# Side-chain swaps in a minibinder for a Cyanobium collagen-like protein

The target, collagen-like protein from Cyanobium sp.: MTLFWTQLASLLGPPGQVGPPGAQGPQGAGVPAGGSTGQLLRKRSAADHDSEWVTTPAADPLFIQASPPSAEQLAGASRYQWWDTSGGALTLYIEDGVN

The starting binder: DNYYYSSDNEVRFTYDVPAIDLDGNITRFIRVTGTIPYSYDGPSDADITVTDADTGEPVPVTVDVEVRQNPDGTIDRFTLKITLQ

Backbone model:
């Protein structure tokens, strides 16, 4: 059973079973046409029904642990935060690989 | 809401980060805002501010900065080490 609610060509309300990026969905009064899996609806102005689909950045990973995050934990992330619990001090590392 | 911007002469950033207490519980969010110029030549060149993200009040911290620059001066990566006082 697939409980995937946001990817559908159909109008079921939950995230769809499958919706290709760029496929036209049905447009309700406040919902613009289009949109892709994972996008959010944001008001473009205070006017009713003036909304747009946006992609938010993924949240940076946060690690709360005594050791630096391992390469496996990072899974290729170049930006992350780590609270170091090893020393009794409250030390936060912010790492940002701008590349 | 983390925010990053680079221009011809600097990078700018804002991080909203959950902050922990000594038991490891998240108790607030802190906001880390800063700039690092491409002319970086030591920690005093970085401008780093840490505030409580809800109240805007300064959070007492020490900050250490480590910057790696590309040969052209642009920023390759950086590390902020922020210790709550």

All structures and binding effects here were predicted by computer, and none was measured.

Variant 1. I20L, R77S and T79I gave much lower predicted affinity than the starting design, our first baseline. Binder loop residue Ile20 had rested on the target's Ile64, Trp83 and Leu90, while Arg77 and Thr79, on binder strand 6, had made a salt bridge and a hydrogen bond to target Glu95. Losing both polar links may have mattered, but no reliable complex emerged to check.

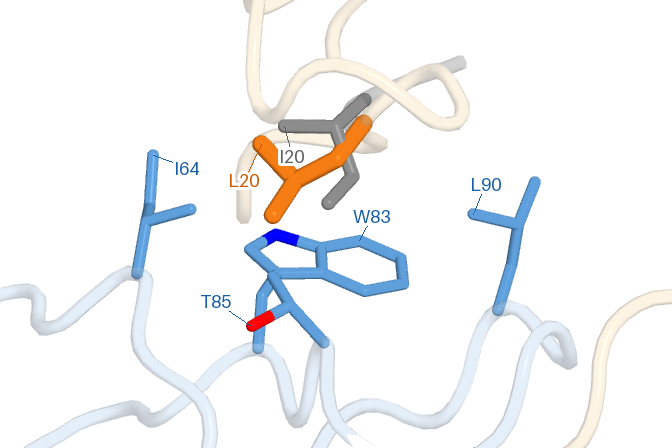
I20L overlaid on the earlier pose near target Ile64, Trp83 and Leu90, with the old side chain gray, the new one orange and the target blue. Dashes in these pictures mark polar contacts in a single prediction; the discussion ignores those that don't recur across predictions.

Variant 2. With Y4T, S6R and I20P, predicted affinity was higher, and this became the baseline. On binder strand 1, Tyr4 had only leaned on target Val98; threonine added hydrogen bonds to target Arg79 and Asp96. The binder's Arg6 reached the backbone of Val98, where serine had made no steady contact, and its Pro20 kept Trp83 and Leu90 but released Ile64. The new polar contacts plausibly helped, though no swap was tested alone.

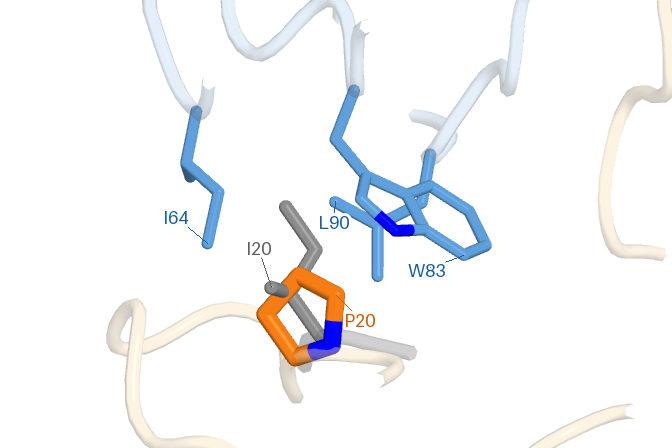
I20P beside target Ile64, Trp83 and Leu90, with the old binder overlaid on the new pose.

Variant 3. D16G, D21N and I30V left predicted affinity essentially unchanged, so the baseline stayed. Binder positions 16 and 21 had little or no target contact before or after. On strand 3, valine, a carbon shorter than Ile30, only grazed target Trp83. A new salt bridge from binder Arg6 to target Asp96 may have offset the contacts lost.

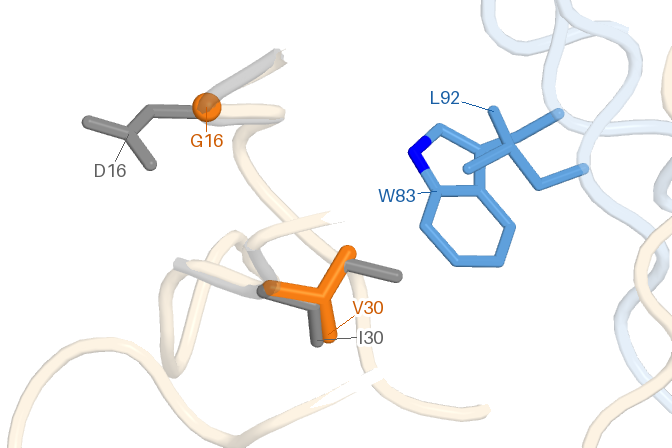
I30V and D16G, with target Trp83 and Leu92.

Variant 4. Predicted affinity was much lower for A19G, L80K and I82Q, and the model found no dependable pose. Binder Leu80 and Ile82 had paired backbone to backbone with target Ile94 and Leu92, packing against those same side chains. Polar replacements probably suited this greasy surface poorly, and glycine removed binder Ala19's methyl from target Trp83.

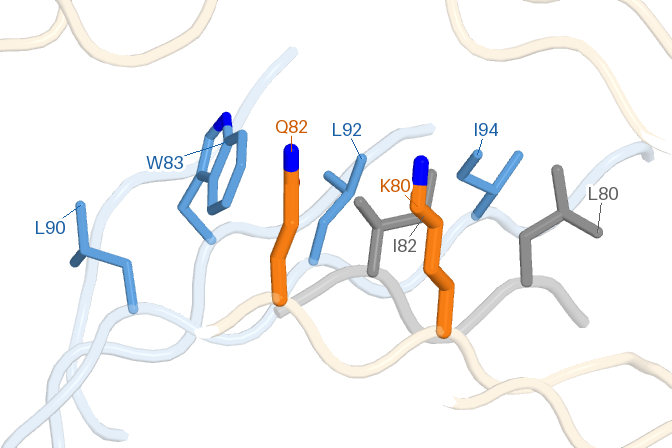
I82Q and L80K, with target Trp83, Leu90, Leu92 and Ile94.

Variant 5. Y3T, R6Q and L80H lowered predicted affinity. Binder position 3 still only brushed target Arg79, and Gln6 lacked arginine's hydrogen bond to the backbone of target Val98. Binder His80 kept both pairing and packing with target Ile94, although its polar ring may have been a poorer partner than leucine.

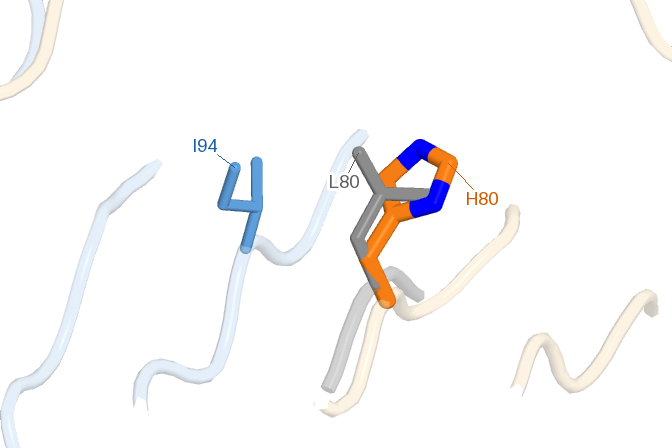
L80H beside target Ile94.

Variant 6. For T4D, L80F and L84Y, predicted affinity was also lower. Binder Asp4 formed a salt bridge with target Arg79 but put negative charge beside target Asp96; neutral threonine had hydrogen-bonded to both. Binder Phe80 still met target Ile94, while Tyr84, at the end of strand 6, kept Trp83 but lost leucine's packing and backbone bond with target Leu90.

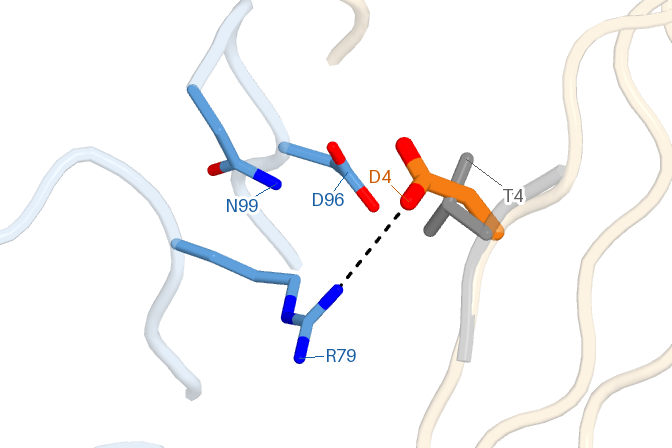
T4D among target Arg79, Asp96 and Asn99, with the old binder overlaid on the new pose.

Variant 7. A19I, P20Y, T79F and L80A produced much lower predicted affinity. The pose shifted, and binder positions 19 and 20 both left target Trp83, with Tyr20 settling on Leu62 and Gln81, perhaps because the larger residues did not fit. Binder Phe79 could not hydrogen-bond to target Glu95, and Ala80 kept only its backbone link to target Ile94.

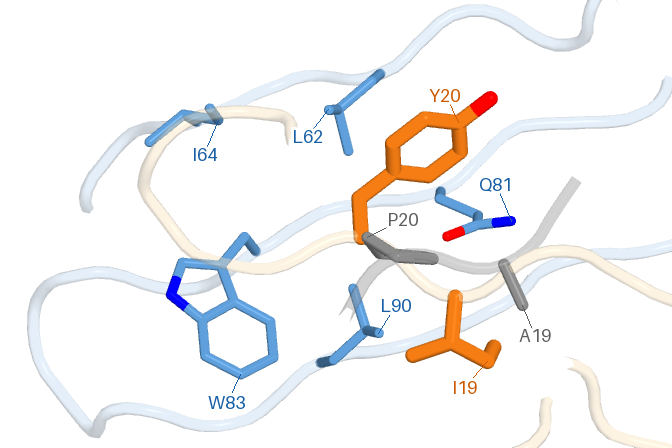
P20Y and A19I, with target Leu62, Ile64, Gln81, Trp83 and Leu90.

Variant 8. With R77P, F78Y and I82R, predicted affinity was far lower, and no trustworthy complex formed. Binder Arg77 had scarcely touched the target in the baseline, but proline lacks a backbone NH and could have distorted the strand beside Phe78, which had paired with target Asp96. Binder Arg82 also brought charge to a position that had packed on target Leu92.

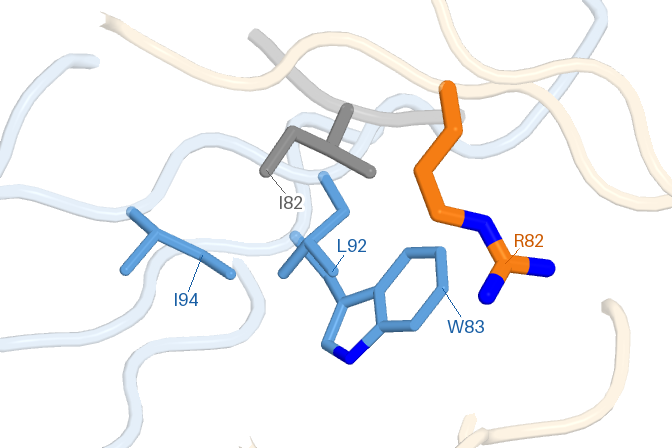
I82R, with target Trp83, Leu92 and Ile94.

Variant 9. N2I, Y15A, R28E and F29R sharply lowered predicted affinity. Tyr15, on binder strand 2, had packed against target Arg79 and Ile94 and hydrogen-bonded to Asp96; alanine merely grazed Ile94. Binder Ile2 gained packing but lost asparagine's side-chain bonds to target Asp60 and Gln81. Binder positions 28 and 29 stayed off the target, so any effect there was presumably indirect.

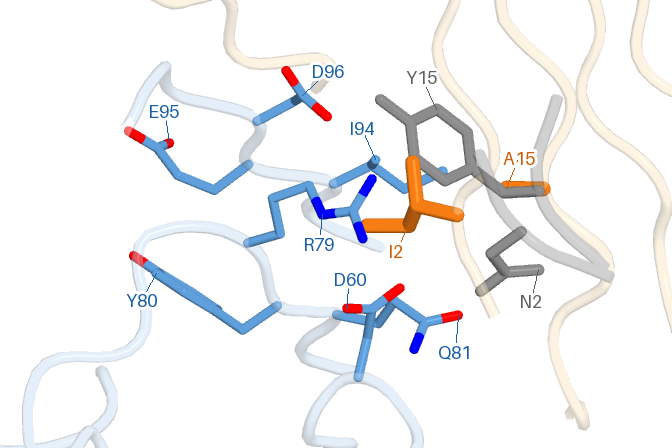
N2I and Y15A, with target Asp60, Arg79, Gln81, Ile94 and Asp96.

Variant 10. T27V, R28S and D76N made no real difference to predicted affinity, and the baseline was kept. Binder loop positions 27 and 28 had no steady target contact, and position 76 only skimmed target Asp96, Gly97 and Val98, with or without its charge. Their peripheral placement probably explained the tolerance.

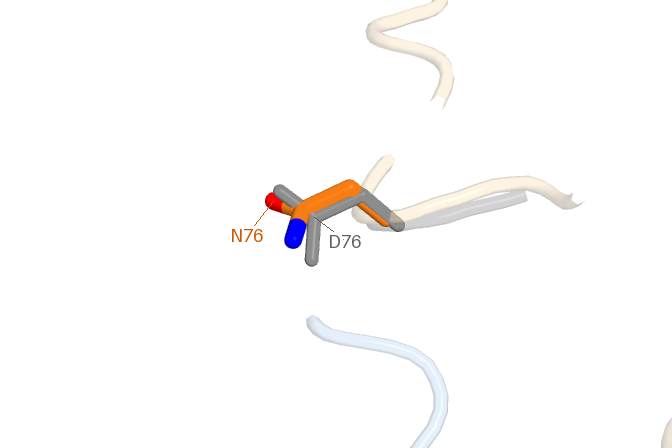
D76N, with no target residue near enough to draw.

Variant 11. Predicted affinity was much lower with L22A, L80E and K81Q. Shortening binder loop residue Leu22 removed its contact with target Leu90, while binder Gln81 lay on target Thr91 and Tyr93 just as lysine had. Binder Glu80 preserved the strand pairing but pressed a charged side chain against hydrophobic target Ile94, a likely cost.

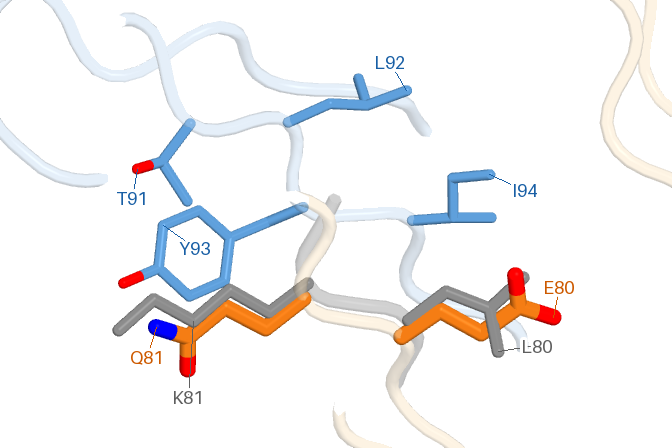
L80E and K81Q, with target Thr91, Leu92, Tyr93 and Ile94.

Variant 12. R6I, T27Y, F29L and L80Y led to far lower predicted affinity. Binder Ile6 still touched target Val98 but could not hydrogen-bond through its side chain, and binder Asn2 and Thr4 lost their bonds to target Arg79. Binder positions 27 and 29 remained clear of the target, and Tyr80 kept leucine's contacts with target Ile94. The contacts did not fully explain so large a drop.

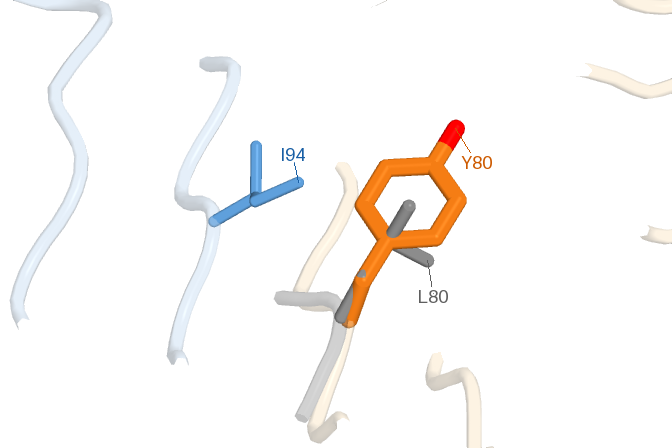
L80Y beside target Ile94.

Variant 13. D1E, P20A, D21S and I30V gave lower predicted affinity. Binder positions 1 and 21 remained marginal. Binder Ala20 traded target Leu90 for Ile64, and Val30 lost touch with target Trp83. Since I30V had been tolerated in variant 3, suspicion fell on the missing proline, or on thinning both side chains around Trp83 at once.

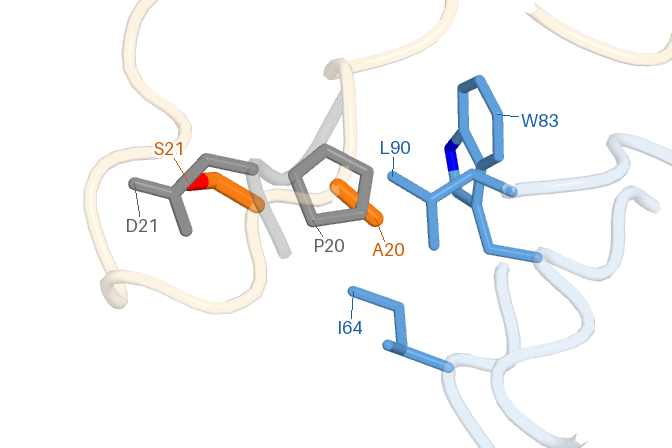
P20A and D21S near target Ile64, Trp83 and Leu90, with the old binder overlaid on the new pose.

Variant 14. After R6V, F29S, I30M and T79I, predicted affinity was lower. Binder Met30 still covered target Trp83, and position 29 stayed out of contact. Binder Val6 hardly reached target Val98, and Ile79 lay against target Glu95 without threonine's hydroxyl. Both swaps removed a hydrogen bond, which could account for the decline.

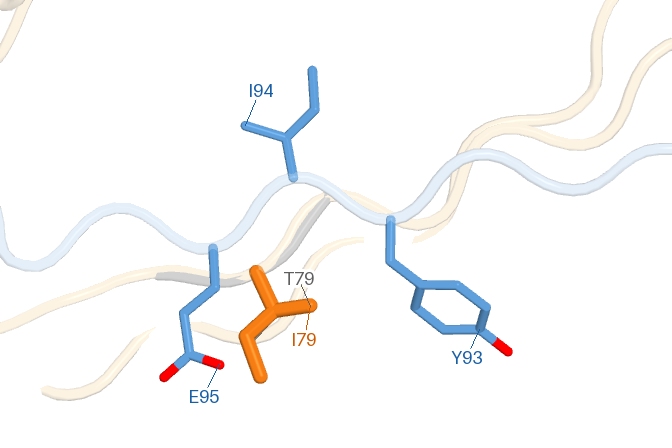
T79I, with target Tyr93, Ile94 and Glu95.

Variant 15. Y5E, D8G, G24V and Y38N gave higher predicted affinity and became the baseline. None of these binder positions had made steady target contact, and afterwards only Val24, in a loop, brushed target Leu90. Elsewhere, binder Arg6 exchanged its hydrogen bond to target Val98 for a backbone bond and salt bridge with Asp96, and binder Tyr15 gained target Gln81. The benefit seemed indirect, and the contacts did not reveal which swap supplied it.

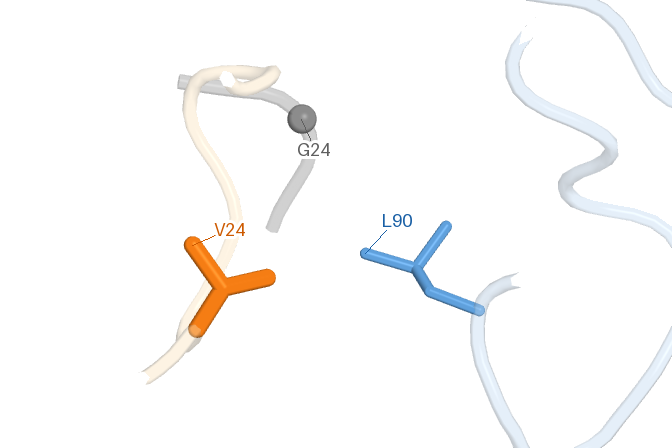
G24V near target Leu90, with the old binder overlaid on the new pose.

Variant 16. N2Q, A19E, I30L and T79V lowered predicted affinity from that baseline. The longer binder Gln2 kept its hydrogen bond to target Gln81 but lost the one to Asp60, and binder Val79 gave up the bond to target Glu95. Binder Glu19 and Leu30 both packed on target Trp83, which apparently did not make up for the missing polar links.

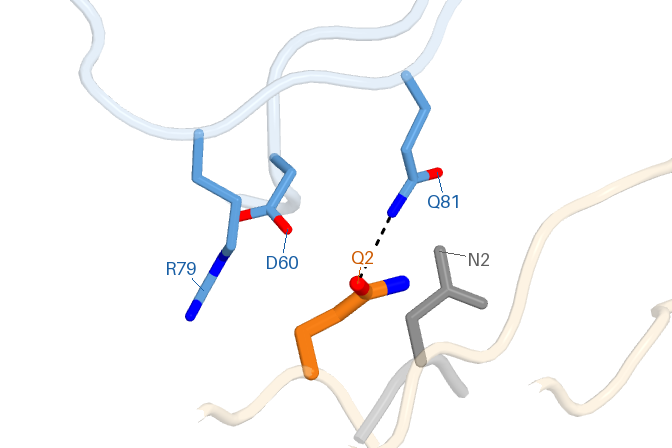
N2Q, with target Asp60, Arg79 and Gln81.

Variant 17. For Y15P, V24A and I26T, predicted affinity was much lower. Binder Pro15 lost tyrosine's hydrogen bond to target Asp96 and nearly all its packing on Arg79, Gln81 and Ile94, and may have bent strand 2. The two binder loop swaps gave up only glancing contacts with target Leu90 and Trp83, making position 15 the likeliest cause.

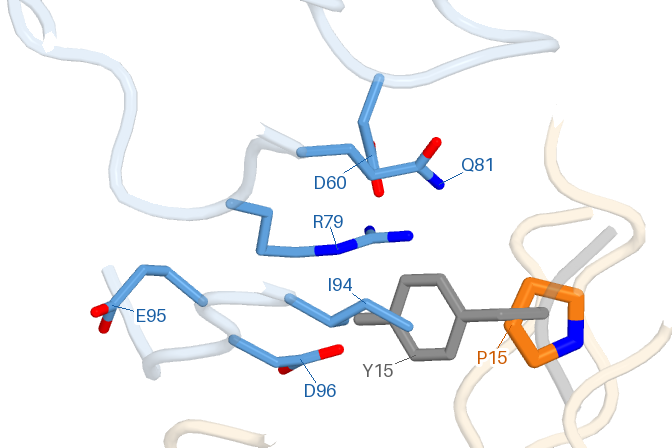
Y15P, with target Arg79, Gln81, Ile94 and Asp96.

Variant 18. I30R, L80I and L84F left predicted affinity far lower, with no credible pose. All three binder positions had packed on the target's hydrophobic surface, at Trp83, Ile94 and Leu90. Charge at position 30, altered branching at 80 or a bulky ring at 84 could each have spoiled that fit.

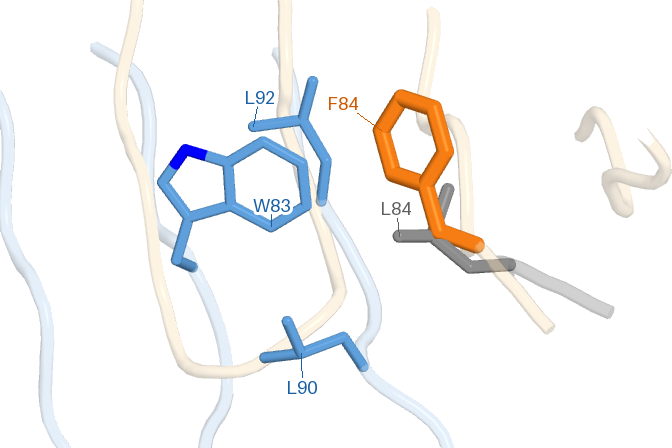
L84F overlaid on the earlier pose, with target Trp83, Leu90 and Leu92.

Variant 19. Predicted affinity was much lower for I30L, L80E and L84V. Binder Leu30 kept target Trp83, but Val84 lost both packing and backbone pairing with target Leu90. Binder Glu80 again set a charge against target Ile94, echoing the large drop in variant 11, though other swaps accompanied it both times.

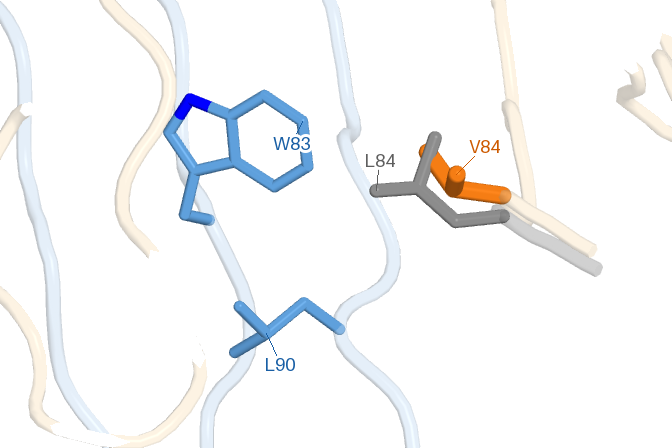
L84V near target Trp83 and Leu90, with the old binder overlaid on the new pose.

The best design was variant 15, which carried Y4T, S6R and I20P forward and added Y5E, D8G, G24V and Y38N. Its modelled interface was confident, and its predicted affinity was much higher than the starting design's.

The final binder: DNYTERSGNEVRFTYDVPAPDLDVNITRFIRVTGTIPNSYDGPSDADITVTDADTGEPVPVTVDVEVRQNPDGTIDRFTLKITLQ

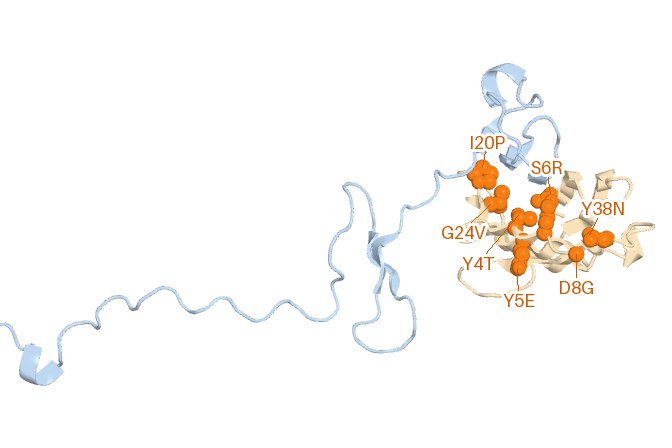
The final complex, with the target pale blue, the binder pale orange and side chains that differ from the start as orange spheres.

What did this target want? Because swaps came in groups, each preference remained an inference. The predictions favored a binder strand paired along target Leu90 to Val98, with binder Phe78, Leu80, Ile82 and Leu84 supplying hydrophobic packing and Thr79 offering a hydroxyl to target Glu95. Every variant that replaced Leu80 had lower predicted affinity, even when the backbone pairing survived. Around target Trp83, the predictions favored compact, nonpolar binder residues such as Pro18, Pro20 and Ile30.

At the target's polar patch, they favored binder Asn2 for Asp60 and Gln81, neutral Thr4 and positive Arg6 for Asp96, and Tyr15 to combine broad packing with a hydrogen bond. They argued against charged or polar side chains facing target Leu92 and Ile94, an acid beside Asp96, bulky rings at binder positions 20 and 84, and proline within the binder's contacting strands at 15 or 77.